# Side-chain substitutions in a minibinder against a B30.2/SPRY domain

The target is a B30.2/SPRY domain-containing protein from Cypriniformes.

Target sequence: MIPSGLHKYACDLTLDPNTAHTGLVLSEENRKVTWVSERQSYPDHPDRFDECLQVLCSESLTGRCYWETEWSGEGAVISVSYKEINRKGRSADCVFGRNVNSWSLSCFGHRVTAHHNNNYTEISAAPGSCKRVAVFLDESSGSLSFYSVSDTHTLTHLHTFTHTFTQPLHAGFNLGYSLNSSVSLCHIKH

Starting binder sequence: MYEYIRRNIQYFTKKEVKFKMKKFKKKYKKNKKLKKIFEKAKKEDSEKKVKKLFKKQLKELLKQ

Modelled complex:
């Protein structure tokens, strides 16, 4: 069962096409991102990830925000990042969870790991697949929490990052585990 | 795909690498060289050495 207090913080998020790596296709009104083999004809943009298979959402996350994602394929990385994250190249400064500007949950098969500043913690997965991930940000308290969402809509806590956030945050995704993997921003019923 | 993975191996964990190597071995099961590389990696505990074996596997896959 989803905790009743979190759905009232639901945020409508959309993917920002100006940030998407050219290997990523956005669909479903910028609510789904997929790694595809054919490069897209996106124009150059200062905000575009040019080497990392990553995309950011358009909305600044402030206050208390709740959203759910569903991924397919071998894995996906579900992230929150400062907007200032480096966009160009493939160094750790550009990769979600591998720098001081980003926090991420890597889901790969049945394995889940939490990353920040290139350090990680392995997390015991709930029974079954962790294909639907809920995220709750409480910016003022410095709490960023990840949950697995079961088929019966029960939340299982996976990890909480505690941090004093100093800049606006954006949700983001990395698709670099397998071709045709995808992440969808779920519709949340109020 | 193989080229992107090869360029970004540093961001995979040891366990993720072994998983990918097993899938590639199963996909190309007639290729005895891929099986040999995976069996060495399966026994290896060093992340650096496992990743080196994965680079070998990816190089072999690019010849396919």
């Amino acid at each position: 069962m989803i905790p009743s207090g979190l759905h009232k913080y639901a945020c409508d998020l959309t993917l920002d096409p100006n940030t998407a790596h050219t290997g990523l296709v956005l669909s479903e009104e910028n609510r789904k991102v997929t790694w595809v083999s054919e490069r897209q004809s996106y124009p150059d943009h200062p905000d575009r990830f040019d080497e990392c298979l990553q995309v950011l959402c358009s909305e600044s996350l402030t206050g208390r925000c709740y959203w759910e994602t569903e991924w397919s394929g071998e894995g996906a990385v579900i992230s929150v990042s400062y907007k200032e994250i480096n966009r160009k190249g493939r160094s750790a400064d550009c990769v979600f969870g591998r720098n001081v500007n980003s926090w991420s949950l890597s889901c790969f098969g049945h394995r889940v790991t939490a990353h920040h500043n290139n350090n990680y913690t392995e997390i015991s997965a709930a029974p079954g697949s962790c294909k639907r991930v809920a995220v709750f940000l409480d910016e003022s308290s410095g709490s960023l929490s990840f949950y697995s969402v079961s088929d019966t809509h029960t939340l299982t806590h996976l990890h909480t990052f505690t941090h004093t956030f100093t800049q606006p945050l954006h949700a983001g995704f990395n698709l670099g585990y397998s071709l045709n993997s995808s992440v969808s921003l779920c519709h949340i019923k109020h | 795909m193989y080229e992107y993975i090869r360029r970004n191996i540093q961001y995979f964990t040891k366990k993720e690498v072994k998983f990918k190597m097993k899938k590639f071995k199963k996909k190309y099961k007639k290729n005895k060289k891929l099986k040999k590389i995976f069996e060495k990696a399966k026994k290896e505990d060093s992340e650096k050495k496992v990743k080196k074996l994965f680079k070998k596997q990816l190089k072999e896959l690019l010849k396919q």

All structures and changes in binding described here are computational predictions, and none has been confirmed by measurement.

## The binder's loop and its flanking helices

The first mutant changes Y to N at position 11, in the loop between binder helices 1 and 2. The tyrosine hydrogen-bonds to the backbone of target R90 and A92 and lies against A92, V95 and R98. The mutant is predicted to bind more tightly than the starting binder and becomes the working design. N11 keeps the bond to R90, the V95 contact and a hydrogen bond from its own backbone to R98, although a few contacts elsewhere are lost. A compact polar side chain may fit this target loop more easily than a ring.

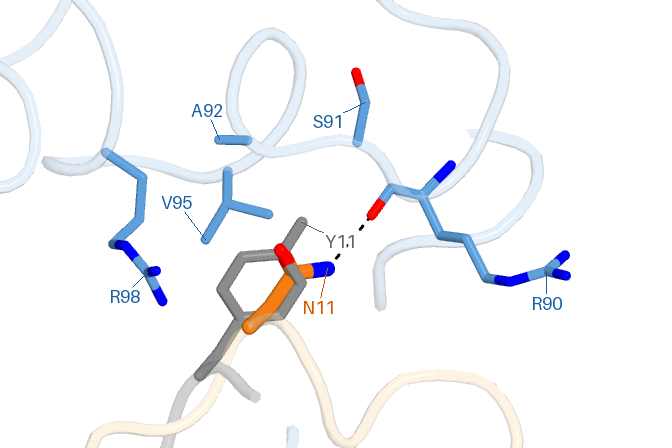
Y to N at position 11, with the old side chain in gray, the new one in orange, and target R90, S91, A92, V95 and R98 in blue. Throughout, dashed lines are the polar contacts of just the one model drawn; the text follows the consensus of the predictions, so the two can differ.

In helix 2, E to R at position 16 replaces a glutamate that rests on target F108 and Y177 and hydrogen-bonds to the latter. Predicted binding worsens sharply, and E16 stays. No reliable binding pose emerges, possibly because a longer, positive side chain cannot reproduce the glutamate's interaction with Y177.

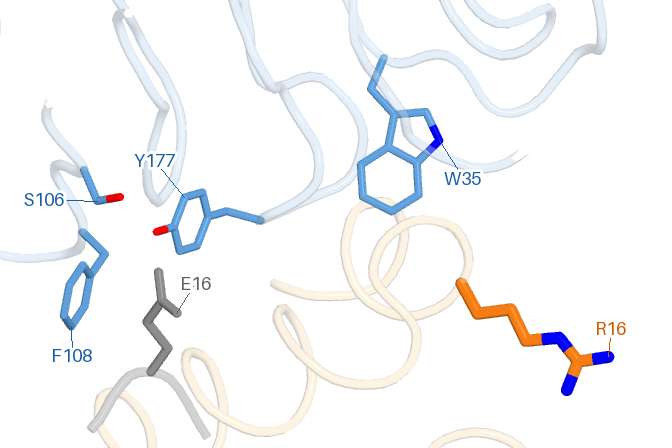
E to R at position 16, overlaid on the earlier design's pose, with target W35, S106, F108 and Y177.

F to M at position 19 replaces a helix 2 ring that covers target E74, F108 and G109. The substitution leaves a much weaker binder in the prediction and is dropped. The mutant cannot be placed on the target with confidence, which suggests that a flexible chain is a poor substitute for a flat ring here.

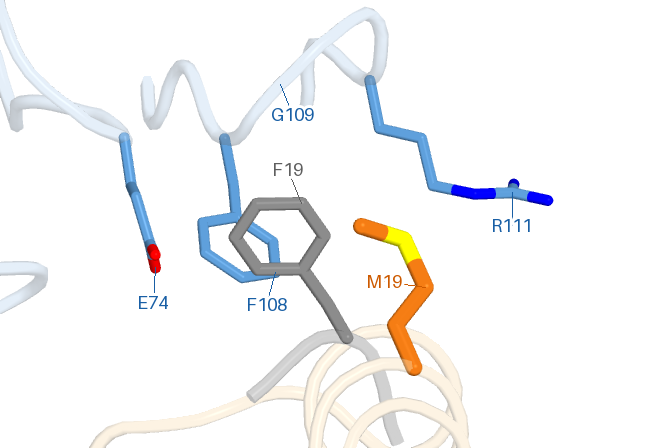
F to M at position 19, with target E74, F108, G109 and R111.

In helix 1, Y to E at position 4 replaces a tyrosine that contacts target W35 and L53 and hydrogen-bonds to the L53 backbone. This mutant's modelled hold on the target is far weaker, so Y4 is retained. E4 still touches W35 and forms a salt bridge with target R39, but the L53 contacts disappear, as does the bond from binder N11 to target R90. The new charge pair apparently cannot make up for these losses.

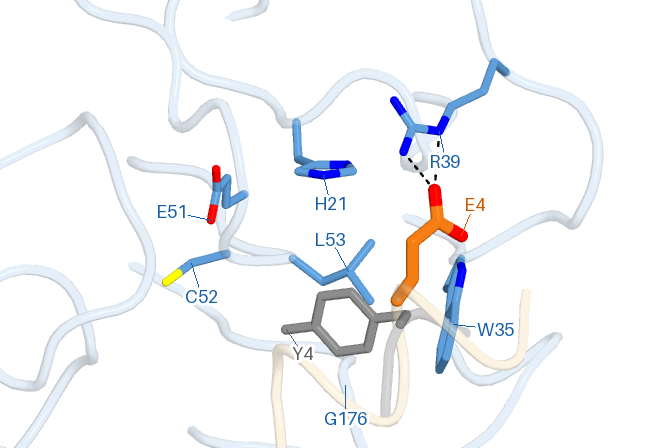
Y to E at position 4, with target residues including W35, R39 and L53.

E to N at position 16 puts a shorter, neutral amide in place of the glutamate that meets target F108 and Y177. Introduced into the working design, it is predicted to loosen binding greatly and is not kept. Its bound arrangement is uncertain. Taken with the arginine result, this suggests that the site needs glutamate's reach, its charge or both.

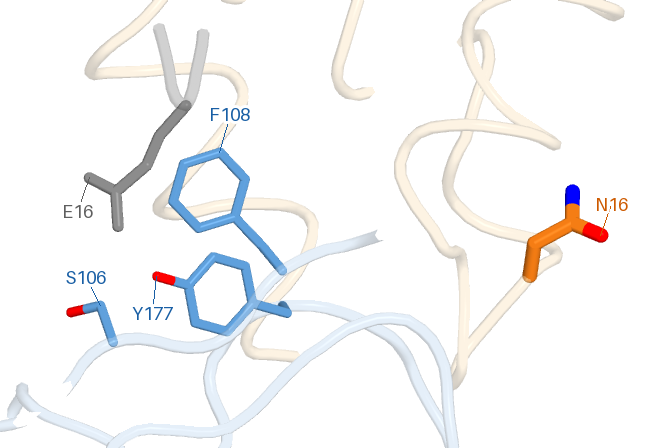
E to N at position 16, overlaid on the earlier design's pose, with target S106, F108 and Y177.

A double mutant combines N to E at position 11 with E to Y at position 16. The original asparagine contacts target R90, V95 and R98, and the glutamate contacts F108 and Y177. Were the binder to take on both, the expected result would be a large loss of binding, so neither is adopted. No dependable pose is found, and the loss cannot be assigned to either substitution alone.

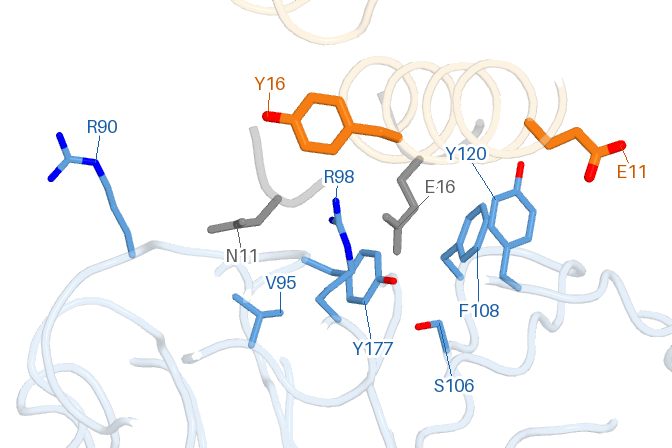
N to E at position 11 and E to Y at position 16, overlaid on the earlier design's pose, with target residues including R90, R98, F108 and Y177.

## Helix 2 and the approach to the loop

K to E at position 15 reverses the charge of a helix 2 residue that forms a salt bridge with target E122 but sits close to the positive R111. The mutant is predicted to bind more tightly and becomes the working design. E15 lies against target F108, R111 and Y120 and hydrogen-bonds to Y120. These contacts, with relief of the repulsion from R111, probably outweigh the cost of placing an acid near E122.

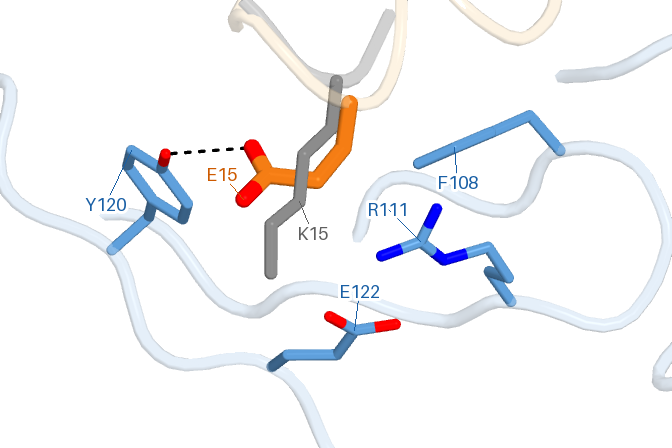
K to E at position 15, with target F108, R111, Y120 and E122.

N to P at position 8 alters a helix 1 residue that leans on target R90. Computed binding worsens markedly, and N8 stays. The complex has no well-defined pose. Proline lacks a backbone amide hydrogen and may distort the helix leading into the loop.

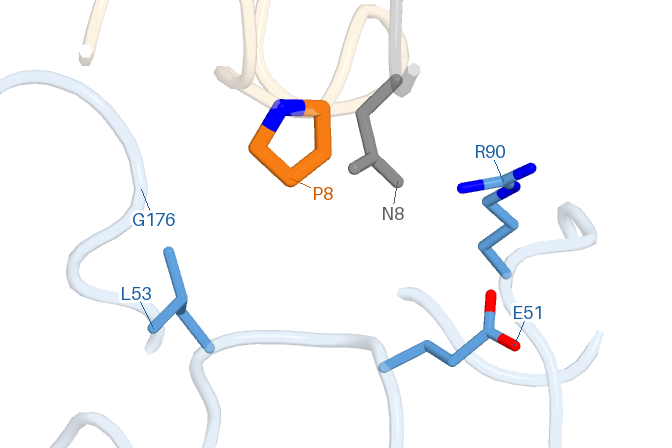
N to P at position 8, with target E51, L53, R90 and G176.

N to Q at position 11 adds a methylene to the loop residue that engages target R90, V95 and R98. This leaves a binder predicted to be much weaker, and N11 is kept. The pose shifts, and Q11 instead hydrogen-bonds to target N174 and touches G176 and Y177, while binder Y4 loses its packing against target L53. The longer amide seems unable to occupy the asparagine's site.

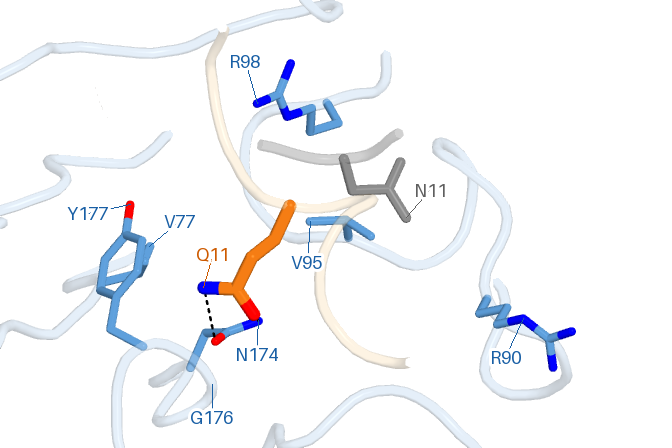
N to Q at position 11, with target residues including R90, R98, N174, G176 and Y177.

F to R at position 19 exchanges the ring over target E74, F108 and G109 for a charged chain. In this mutant the computed hold on the target is far weaker, and the substitution is discarded. No trustworthy pose results. Arginine could in principle pair with E74, but the loss of aromatic packing probably matters more.

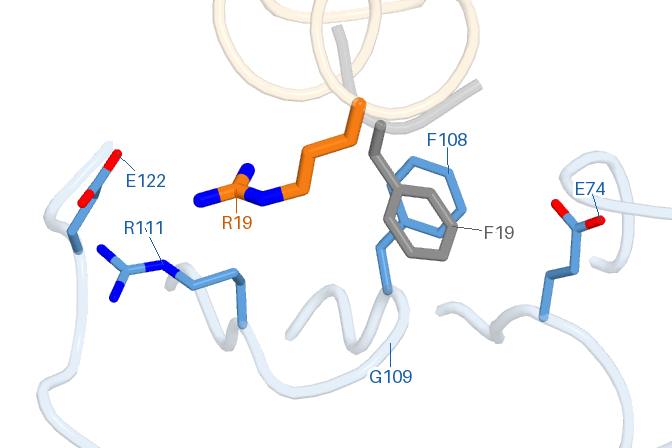
F to R at position 19, with target E74, F108, G109, R111 and E122.

## The surfaces around target G176, R90 and F108

F to Y at position 12 comes together with E to K at position 39. Binder F12, in the loop, only grazes target R98 and G176, and E39, in helix 3, makes no lasting contact with the target. Introduced into the working design, the pair tightens predicted binding, and both are carried forward. Y12 hydrogen-bonds to the G176 backbone, whereas K39 still has no consistent target partner. The new bond is a plausible cause, although neither substitution is tested alone.

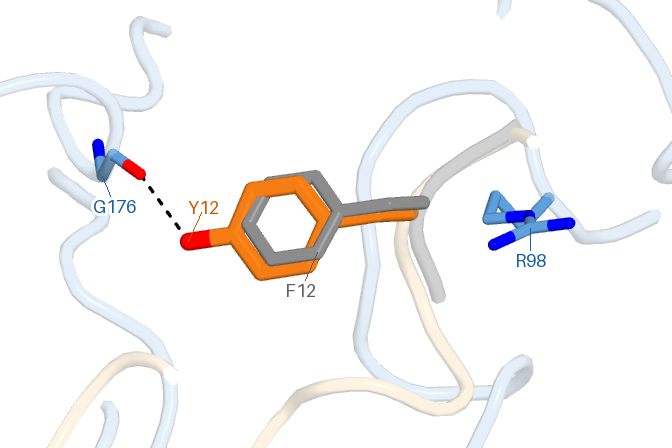
F to Y at position 12, with target R98 and G176.

R to H at position 7 replaces a helix 1 arginine that forms a salt bridge with target E51 and lies near the like-charged R90. Taking on histidine would be expected to cost a great deal of binding, so R7 remains. H7 touches R90 and preserves a hydrogen bond to it from the binder backbone, but the E51 bridge is gone. That bridge appears to be worth more than relief from the neighboring positive charge.

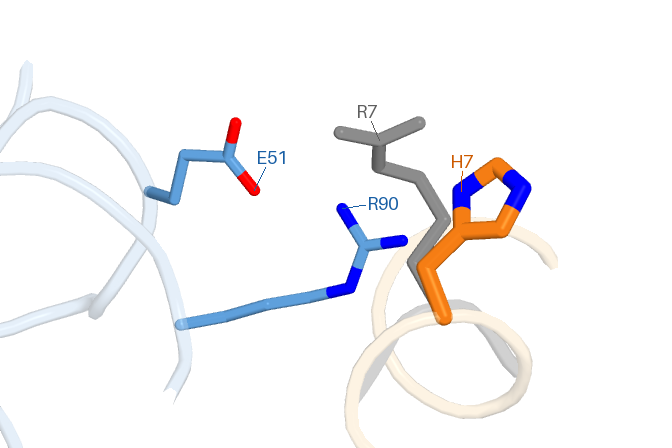
R to H at position 7, with target E51 and R90.

F to L at position 19 puts a branched aliphatic group where the ring meets target E74, F108 and G109. The mutant is predicted to bind far more loosely than the working design and is set aside. L19 reaches only F108, and binder E15 loses its own F108 contact. New salt bridges from binder E15 and K20 to target R111 and E74, respectively, do not compensate. As with methionine, hydrophobicity without the ring seems insufficient.

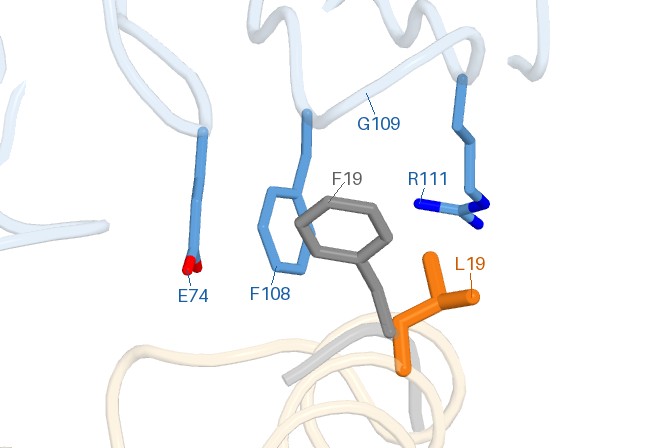
F to L at position 19, with target E74, F108, G109 and R111.

Y to R at position 12 is paired with E to V at position 15. The tyrosine bonds to the backbone of target G176, and the glutamate contacts target F108, R111 and Y120. Modelled binding worsens greatly, and neither substitution is kept. The binder's placement is unresolved. Loss of the hydrogen bonds to G176 and Y120 may contribute, but the two effects cannot be separated.

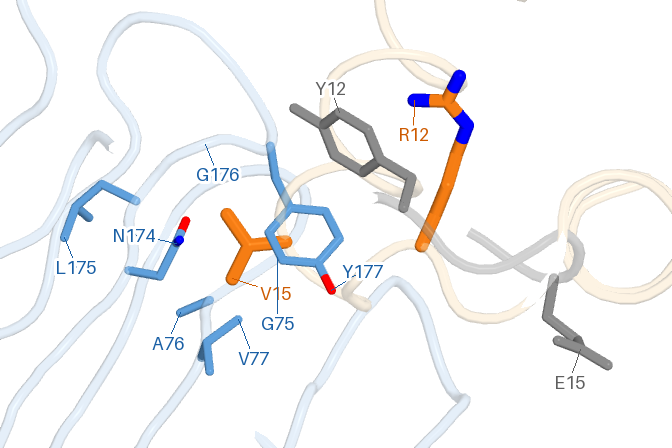
Y to R at position 12 and E to V at position 15, overlaid on the earlier design's pose, with target residues including N174, G176 and Y177.

I to F at position 5 enlarges a helix 1 residue that makes only glancing contact with target Y177. The substitution leaves a stronger binder in the prediction and joins the working design. F5 settles against target W35, G176 and Y177, probably filling space beside the aromatic rings that isoleucine leaves open. Elsewhere, binder K20 gains a salt bridge with target E74, while binder M1 loses contact with target S178.

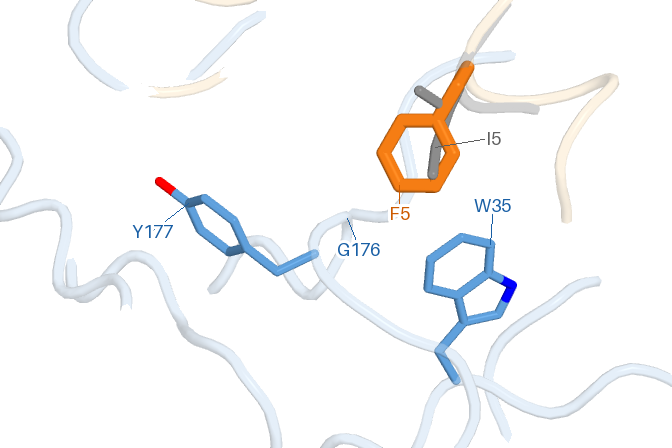
I to F at position 5, with target W35, G176 and Y177.

## The interface as a whole

The best design carries I to F at position 5, Y to N at 11, F to Y at 12, K to E at 15 and E to K at 39. It is predicted to bind far better than the starting binder, with a confidently modelled interface.

Final binder sequence: MYEYFRRNIQNYTKEEVKFKMKKFKKKYKKNKKLKKIFKKAKKEDSEKKVKKLFKKQLKELLKQ

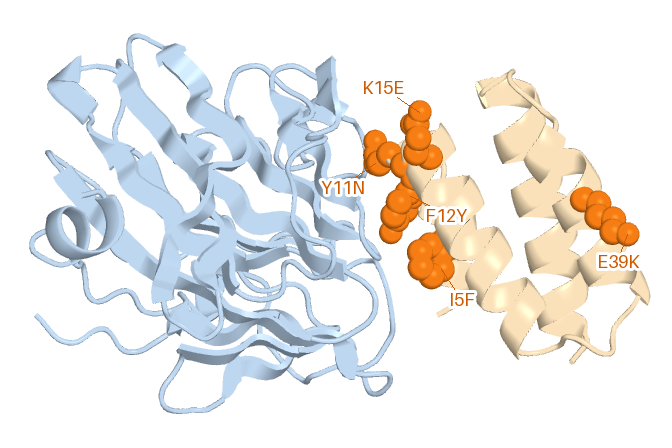
The final complex, with the target in pale blue, the binder in pale orange and the side chains that differ from the start as orange spheres.

The predictions favor aromatic binder residues on two target surfaces: Y4 and F5 on the patch formed by W35, L53, G176 and Y177, and F19 across E74, F108 and G109. Between them, they favor polar groups of suitable length and charge. Binder N11 and Y12 bond to the target backbone, although the evidence for Y12 comes only from double mutants. Binder E15 bonds to target Y120, and binder E16 bonds to target Y177 and, in the final complex, pairs with R98. Binder R7 and K20 supply positive partners for target E51 and E74.

The same predictions argue against methionine, leucine or arginine at position 19, arginine or asparagine at 16, glutamine at 11, glutamate at 4, histidine at 7 and proline at 8. At positions 4 and 19, they favor keeping the ring even when its replacement brings new salt bridges to the interface.